Designing an antibody against RanBP2

A surface crowded with lysines and arginines poses an awkward chemical problem. Their charged tips are comfortable in water and costly to bury, while their long stems are greasy. The site here, on the RanBD1 domain of the human E3 SUMO-protein ligase RanBP2, mixed such residues with acidic and hydrophobic ones across strands and loops. None of these antibodies was made or assayed, and all structures and binding effects were predictions.

Target sequence: YFEPVVPLPDLVEVSSGEENEQVVFSHRAKLYRYDKDVGQWKERGIGDIKILQNYDNKQVRIVMRRDQVLKLCANHRITPDMTLQNMKGTERVWLWTACDFADGERKVEHLAVRFKLQDVADSFKKIFDEAKTAQEK

Starting antibody variable domains: VH: QITLKESGPTLVKPTQTLTLTCTVSGFSLTDYDVNWIRQPPGKALEWLGVIFKKGGKFYNAAFMSRLTITKDNSKNQVVLTMNNMDPVDTATYYCARIYNNQLEMTTDYWGQGTLVTVSS VL: DIQMTQSPSSLSASVGDRVTITCKASQDDDMRIAWYQQKPGKAPKLLIYDDLRRATGVPDRFSGSGYGTDFTFTISSLQPEDIATYFCQQNDDFIVTFGQGTKLEIK

Computed backbone of the complex, before any changes:
Amino acid sequence: YFEPVVPLPDLVEVSSGEENEQVVFSHRAKLYRYDKDVGQWKERGIGDIKILQNYDNKQVRIVMRRDQVLKLCANHRITPDMTLQNMKGTERVWLWTACDFADGERKVEHLAVRFKLQDVADSFKKIFDEAKTAQEK
Amino acid sequence: QITLKESGPTLVKPTQTLTLTCTVSGFSLTDYDVNWIRQPPGKALEWLGVIFKKGGKFYNAAFMSRLTITKDNSKNQVVLTMNNMDPVDTATYYCARIYNNQLEMTTDYWGQGTLVTVSS
Amino acid sequence: DIQMTQSPSSLSASVGDRVTITCKASQDDDMRIAWYQQKPGKAPKLLIYDDLRRATGVPDRFSGSGYGTDFTFTISSLQPEDIATYFCQQNDDFIVTFGQGTKLEIK
């Protein structure tokens, strides 16, 4: 066995990150991505959208996996400048912009999430805002 | 007053191309998406396709090989073109405005419809 | 594509009766359902959208409900002017599907 003269360094615990995160929100939803080439919203996935909070540093992110195949359709931090906006004509849809990593590379995405029930949409907004504020400390 | 009105030929021969024009009033085509829907006599509604306010299009797979939807925002017109018409395409053709919820294809205002008969 | 199976295909009822029409989706895609009324010789009219919301000017006797794959449209007390064919509608990733319709007649 011959490796480079410098062995692979022990990286700080590079894990999935979910072992050290608490699920503070999880609910079935439909996620959309704005397709600038066509000029319209296109379905990106259906599954449980989650807000995860790191136990140690309180950093929060949105993670969502599609039903059945479990492939990521959302994966990004909730940044201090990120805001949820209403979509005209309903209160059960939230819009936001994120630098998303679900496809394995960073892309700026315009995202919308739709919930079946109004109280779930309200809870998502509340927990999103609380989690964002908590991590800014 | 929101209106949509379909116009074009009422009789088309097999293999010919149908062109229908939907003229809208009371709203802007830059603000609302428009569906084309047809109904064969005594049968269910069939969705043909949509043109979005920003110009994108999406067609029913069963018709996409012979269907084109275009619009001219300044003329308030949406145009349906369907090639290679057949007697089974005999139907009342509607244009209809999509409710102002960008994630739903619910239609809030319908044109009166125009009956197109395809026969020799 | 999601298929919408509507039942019954026709029914006959008396003024004042409660009428129920159902639509069943072929799979649960977290869709939203609209209901339309089409009177003879007329274009469809939107009655219910977003599963349960009445469109502007639609009487209280019309209502919608449902969750998952099973959706219901109800007329609580049938009136003579309710003679029509009723359709459900859903969309999935911009593909629009209609139920086959229910023809409602007054005895």
């Amino acid at each position: 066995y011959f490796e480079p003269v410098v062995p692979l360094p022990d990286l700080v615990e590079v894990s999935s990150g979910e072992e050290n995160e608490q699920v503070v929100f999880s609910h079935r939803a439909k996620l959309y991505r704005y397709d600038k080439d066509v000029g319209q919203w296109k379905e990106r996935g259906i599954g449980d959208i989650k807000i995860l909070q790191n136990y140690d540093n309180k950093q929060v992110r949105i993670v969502m996996r599609r039903d059945q195949v479990l492939k990521l359709c959302a994966n990004h931090r909730i940044t201090p400048d990120m805001t949820l906006q209403n979509m005209k004509g309903t209160e059960r849809v939230w819009l936001w912009t994120a630098c998303d990593f679900a496809d394995g590379e960073r892309k700026v995405e315009h995202l919308a999430v739709r919930f079946k029930l109004q109280d779930v949409a309200d809870s998502f907004k509340k927990i999103f805002d609380e989690a964002k504020t908590a991590q800014e400390k | 007053q929101i209106t949509l009105k379909e116009s074009g030929p009422t009789l088309v021969k097999p293999t010919q191309t149908l062109t229908l024009t939907c003229t809208v009033s009371g709203f802007s085509l830059t603000d609302y998406d428009v569906n084309w829907i047809r109904q064969p006599p005594g049968k269910a509604l069939e969705w043909l396709g949509v043109i979005f306010k920003k110009g994108g299009k999406f067609y029913n797979a069963a018709f996409m090989s012979r269907l084109t939807i275009t619009k001219d925002n300044s003329k308030n017109q949406v145009v349906l073109t369907m090639n290679n018409m057949d007697p089974v395409d005999t139907a009342t053709y509607y244009c209809a405005r999509i409710y102002n919820n960008q994630l739903e294809m619910t239609t809030d205002y319908w044109g009166q419809g125009t009956l197109v008969t395809v026969s020799s | 594509d999601i298929q919408m199976t509507q039942s019954p295909s026709s029914l006959s009822a008396s003024v004042g009766d409660r009428v129920t029409i159902t639509c069943k989706a072929s799979q649960d895609d977290d869709m939203r359902i609209a209901w339309y009324q089409q009177k003879p010789g007329k274009a469809p009219k939107l009655l219910i959208y977003d599963d349960l919301r009445r469109a502007t000017g639609v009487p209280d006797r019309f209502s919608g409900s449902g969750y998952g794959t099973d959706f219901t449209f109800t007329i609580s007390s049938l009136q003579p002017e309710d003679i029509a064919t009723y359709f459900c509608q859903q969309n999935d990733d911009f593909i629009v599907t209609f139920g086959q319709g229910t023809k409602l007649e007054i005895k």

Numbering ran sequentially along each chain. Antibody residues are marked VH or VL, and unmarked residues belong to the target. A script chose the edits and applied them to the working design, the best one so far.

The first design put glutamate in place of VH Asn101, methionine in place of VL Asp30 and threonine in place of VL Arg32. It was a far better predicted binder and became the working design. The starting antibody could not be placed reliably on the target, but now VH Glu101 formed a salt bridge with Lys88, and VL Thr32 rested against Arg114. VL Met30 lay among Arg28, Ala29, Lys30, Ile46 and Lys116, its backbone hydrogen-bonded to Arg114. Removing an arginine near basic residues and covering their stems with methionine plausibly helped, though no edit could be credited alone.

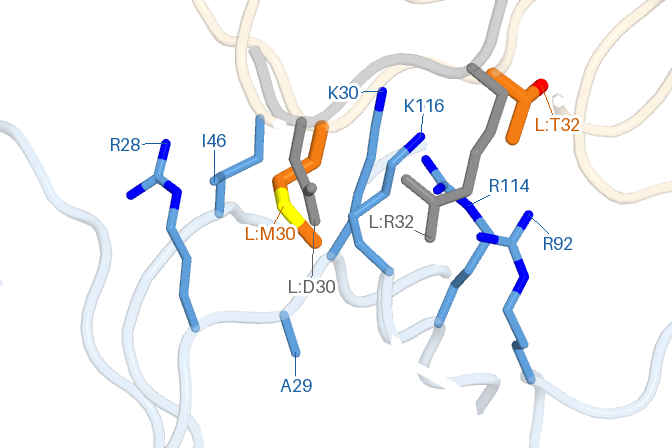
Methionine in place of VL Asp30 and threonine in place of VL Arg32 near Lys30, Ile46 and Arg114, with old side chains gray, new ones orange and target residues blue. Throughout, dashed lines are the polar contacts of just the one model drawn; the text goes by what most predictions agree on, which may be fewer bonds.

Next came aspartate in place of VH Asn100, glutamate in place of VL Thr32, tyrosine in place of VL Asp50 and asparagine in place of VL Asp92. Predicted binding stayed about the same, and the edits were dropped. VL Glu32 made salt bridges with Arg92, Arg114 and Lys116, and VL Asn92 removed a negative charge near Glu43. However, VL positions 50 and 51 lost their bridges to Arg92, so gains may have cancelled losses. VH Asp100 found no lasting partner.

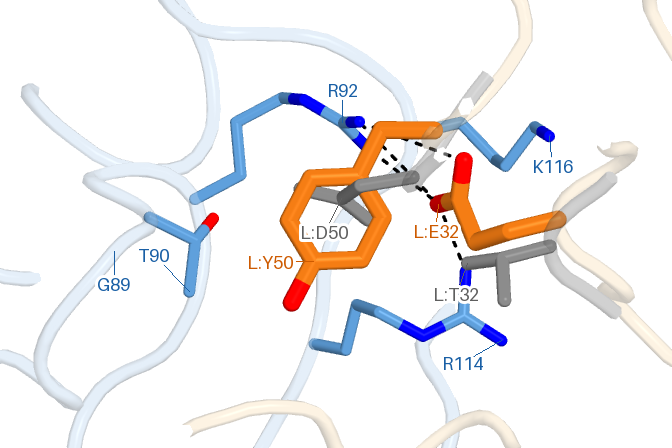
Glutamate in place of VL Thr32 and tyrosine in place of VL Asp50, with Thr90, Arg92, Arg114 and Lys116.

Leucine in place of VH Lys54, threonine in place of VH Gln102, lysine in place of VL Arg53 and glycine in place of VL Phe94 left predicted binding level and were not kept. VH Leu54 gave up a hydrogen bond to the Lys36 backbone for contact with Val38, while VH position 102 still only grazed Met87. VL Lys53 gained a salt bridge with Glu91, but VL Gly94 lost the ring's contacts with Gln40 and Lys42.

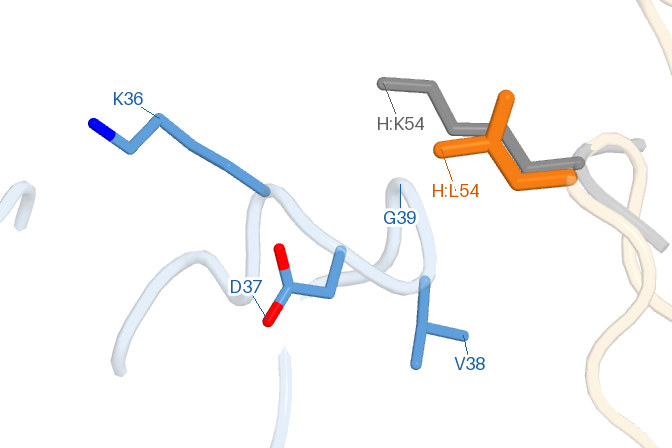
Leucine in place of VH Lys54, beside Lys36, Val38 and Gly39.

Another design carried threonine in place of VH Asp33, lysine in place of VH Glu101, tyrosine in place of VL Asp50 and leucine in place of VL Asp51. It was a far poorer predicted binder and was discarded. The replaced acids had supplied a hydrogen bond to Gln40 and salt bridges to Lys88, Arg92 and Lys116, and the edited antibody had no dependable position on the target. Lost charge complementarity was the likely cause, perhaps compounded by putting a lysine opposite Lys88.

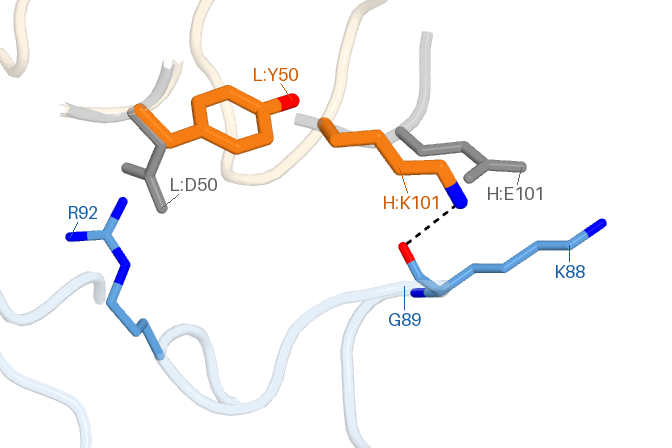
Lysine in place of VH Glu101 and tyrosine in place of VL Asp50, with Lys88 and Arg92, the old antibody overlaid on the new model.

Glycine in place of VL Phe94, tried alone, made little difference to predicted binding, so phenylalanine stayed. Contacts with Gln40 and Lys42 vanished again, while VL Asp50 shifted a hydrogen bond from Thr90 to the Glu91 backbone. The ring apparently contributed less than its size suggested.

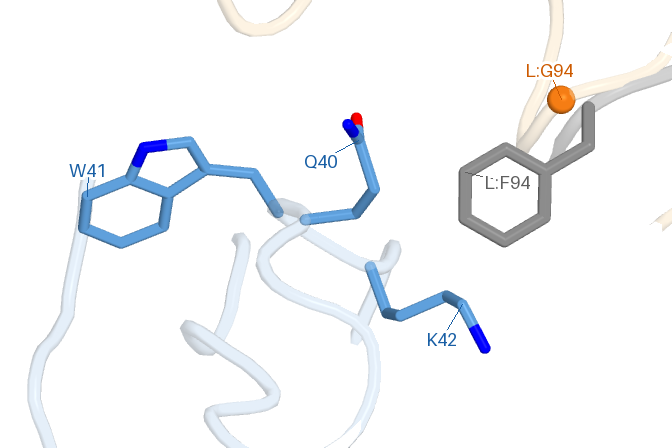
Glycine in place of VL Phe94, beside Gln40, Trp41 and Lys42.

Lysine in place of VL Arg53, also alone, was neutral in the prediction and was not retained. Both residues hydrogen-bonded to the Gly89 backbone, suggesting that either long, basic donor could serve this loop.

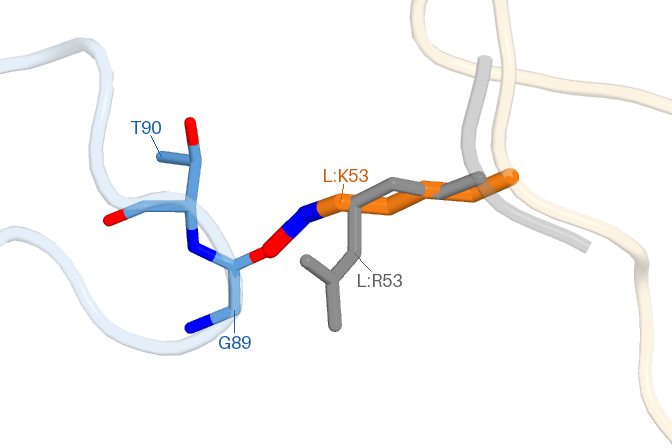
Lysine in place of VL Arg53, near Gly89 and Thr90.

With proline in place of VH Asp33, glutamine in place of VL Thr32 and tyrosine in place of VL Asp51, predicted binding hardly moved, and the working design stood. Proline lost the hydrogen bond to Gln40, while glutamine still lay against Arg114. Tyrosine gave up salt bridges to Arg92 and Lys116 but leaned on Lys116 and bonded to its backbone. New hydrogen bonds from VH Glu101 and VH Gln102 may also have compensated.

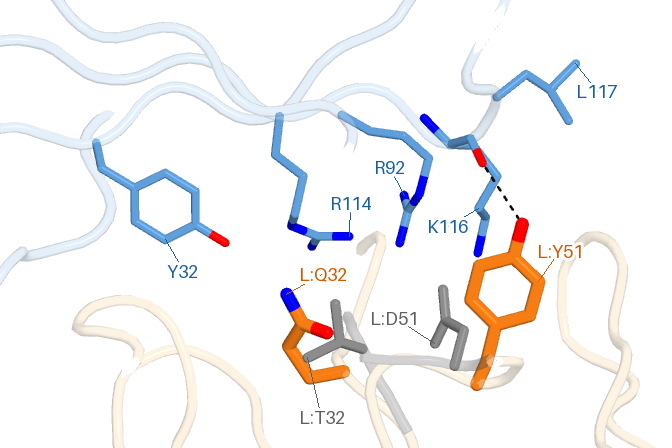
Tyrosine in place of VL Asp51 and glutamine in place of VL Thr32, with Arg92, Arg114 and Lys116.

The next design had glutamine in place of VH Asp33, tyrosine in place of VH Phe52, valine in place of VH Glu104 and tyrosine in place of VL Asp50. It was a comparable predicted binder and was set aside. The first two edits preserved contacts with Gln40 and Val38. Valine lost a salt bridge to Lys30 and a hydrogen bond to Tyr32, although VL Asp93 now paired with Lys30. VL Tyr50 spread over Thr90, Glu91, Arg92 and Arg114, and that packing perhaps made up for its lost bridge to Arg92.

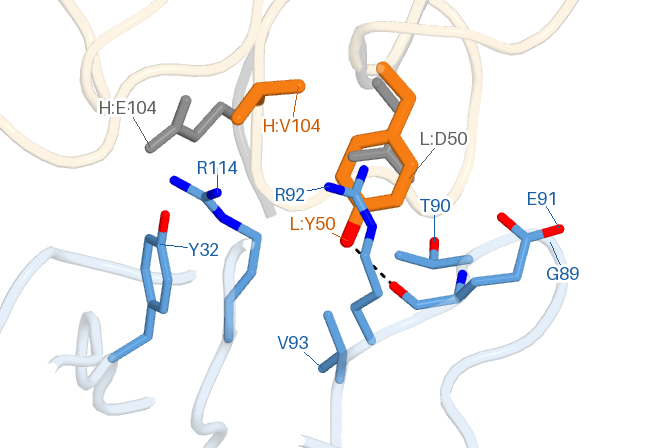
Tyrosine in place of VL Asp50 and valine in place of VH Glu104, with Tyr32, Glu91, Arg92 and Arg114.

Asparagine in place of VL Asp93 was predicted to improve binding slightly and joined the working design. Aspartate had only brushed Glu43, whereas asparagine settled against it. A neutral amide of similar size probably eased repulsion at this acidic spot on an otherwise largely basic surface.

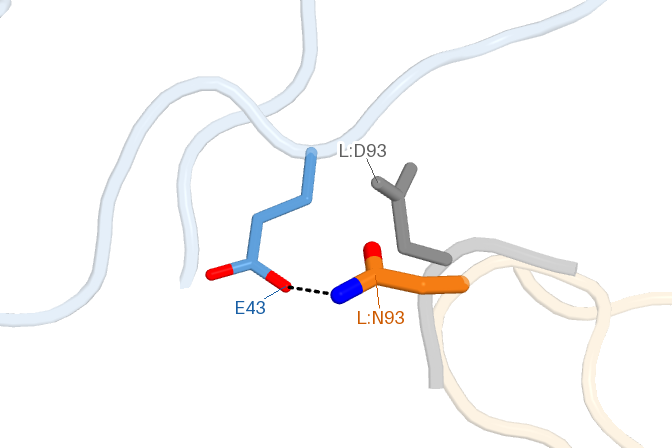
Asparagine in place of VL Asp93, next to Glu43.

Tryptophan in place of VH Phe52 gave a poorer predicted binder and was dropped. Either ring lay against Val38 and Gln40, but VH Lys54 now lost contact with Val38, VH Leu103 left Ala112, and VH Glu104 lost its hydrogen bond to Tyr32. The larger ring may have unsettled the surrounding loops in this sequence.

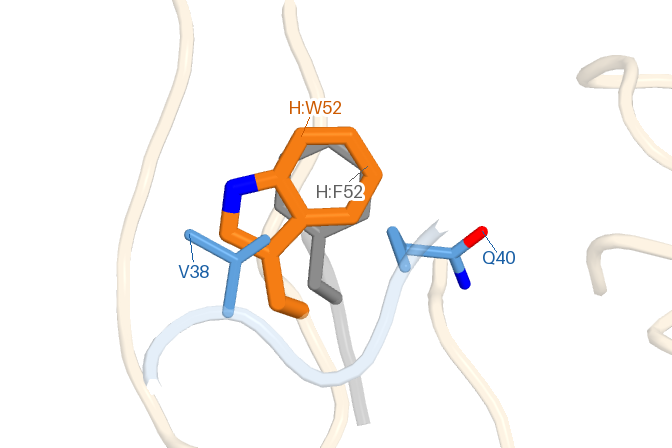
Tryptophan in place of VH Phe52, with Val38 and Gln40.

Glutamine in place of VH Phe52 was predicted to impair binding, and phenylalanine remained. The amide hydrogen-bonded to Gln40 but gave up the ring's packing there and on Val38. The bridge from VH Glu101 to Lys88 also disappeared. A polar bond seemed a poor exchange for an aromatic face.

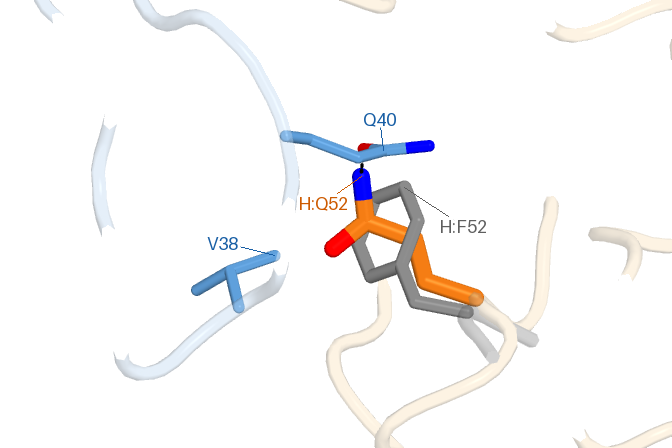
Glutamine in place of VH Phe52, with Val38 and Gln40.

Then came tryptophan in place of VH Phe52, lysine in place of VH Met105, lysine in place of VL Arg53 and valine in place of VL Ile95. This was a better predicted binder, and all four edits entered the working design. VH Lys105 hydrogen-bonded to Gln40, where methionine had made no lasting contact, and VL Lys53 bonded to the Gly89 backbone, which arginine by then only skimmed. VH Trp52 covered Val38 and Gln40, and VL position 95 still had no steady partner. The new hydrogen bonds may have helped, but the contacts did not explain why tryptophan was acceptable here after faring poorly alone.

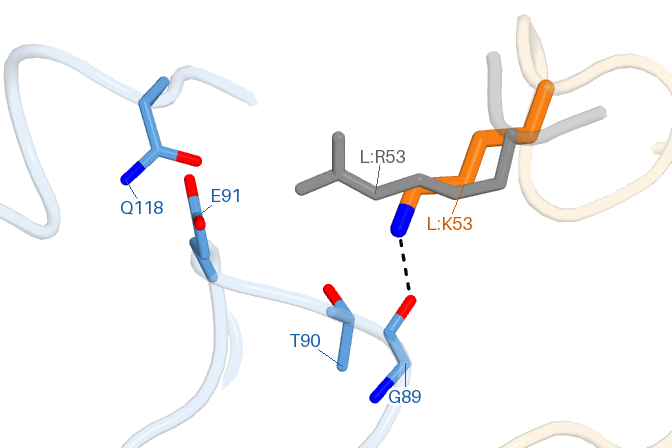
Lysine in place of VL Arg53, with Gly89, Thr90 and Glu91.

Tyrosine in place of VH Glu101, isoleucine in place of VL Asp29 and glycine in place of VL Phe94 were together predicted to impair binding and were rejected. Tyrosine traded the Lys88 salt bridge for a hydrogen bond to Glu91. Isoleucine kept the backbone bond to Lys30 and added contact with Ile46, while glycine again shed Gln40 and Lys42. Since glycine alone had been neutral earlier, the lost bridge was a plausible but unproven cause.

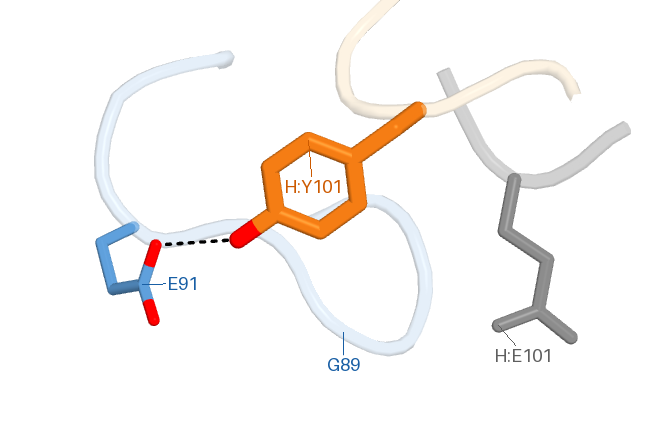
Tyrosine in place of VH Glu101, near Gly89 and Glu91, the old antibody overlaid on the new model.

Serine in place of VH Lys53, asparagine in place of VL Lys53 and arginine in place of VL Asn93 left predicted binding essentially unchanged and were not adopted. Serine lost only a glancing contact with Gly39, and asparagine preserved the bond to the Gly89 backbone. Arginine added a salt bridge with Glu43, perhaps offset by lost packing of VH Glu101 on Lys88 and VL Tyr67 on Lys116.

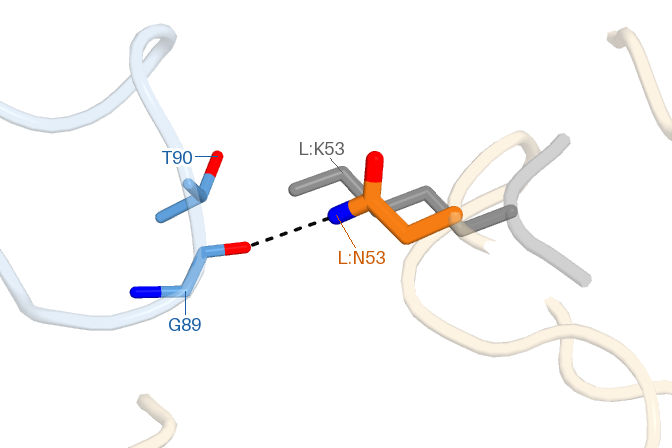
Asparagine in place of VL Lys53, near Gly89 and Thr90.

The best design overall therefore carried Trp52, Glu101 and Lys105 in VH, and Met30, Thr32, Lys53, Asn93 and Val95 in VL. It was a far better predicted binder than the start, with a confidently modelled interface.

Final sequence: VH: QITLKESGPTLVKPTQTLTLTCTVSGFSLTDYDVNWIRQPPGKALEWLGVIWKKGGKFYNAAFMSRLTITKDNSKNQVVLTMNNMDPVDTATYYCARIYNEQLEKTTDYWGQGTLVTVSS VL: DIQMTQSPSSLSASVGDRVTITCKASQDDMMTIAWYQQKPGKAPKLLIYDDLKRATGVPDRFSGSGYGTDFTFTISSLQPEDIATYFCQQNDNFVVTFGQGTKLEIK

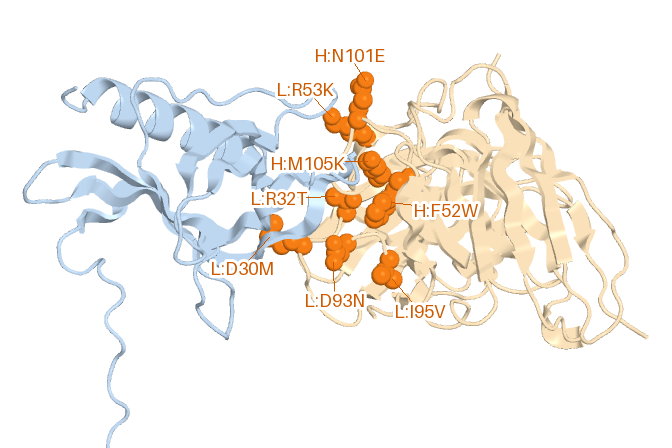
The final complex, with the target pale blue, the antibody pale orange and side chains that differ from the start as orange spheres.

The predictions favored acids facing the target's basic residues: VH Glu101 at Lys88, VH Glu104 at Lys30, and VL Asp50 and VL Asp51 around Arg92 and Lys116. Tyrosine was tolerated at either of those VL positions in some combinations. Hydrophobic contact came from VL Met30, in a loop held by backbone hydrogen bonds, and from the unedited VH Leu103 against Tyr32, Trp41, Met87, Val93 and Ala112.

They also favored an aromatic ring at VH position 52, with the best size depending on accompanying edits, a hydrogen-bond donor at VL position 53 for Gly89, and a nonacidic residue at VL position 93 beside Glu43. The changes to avoid were stripping several acids at once, putting a polar amide in place of the ring over Val38, and probably leaving Lys88 without its acidic partner.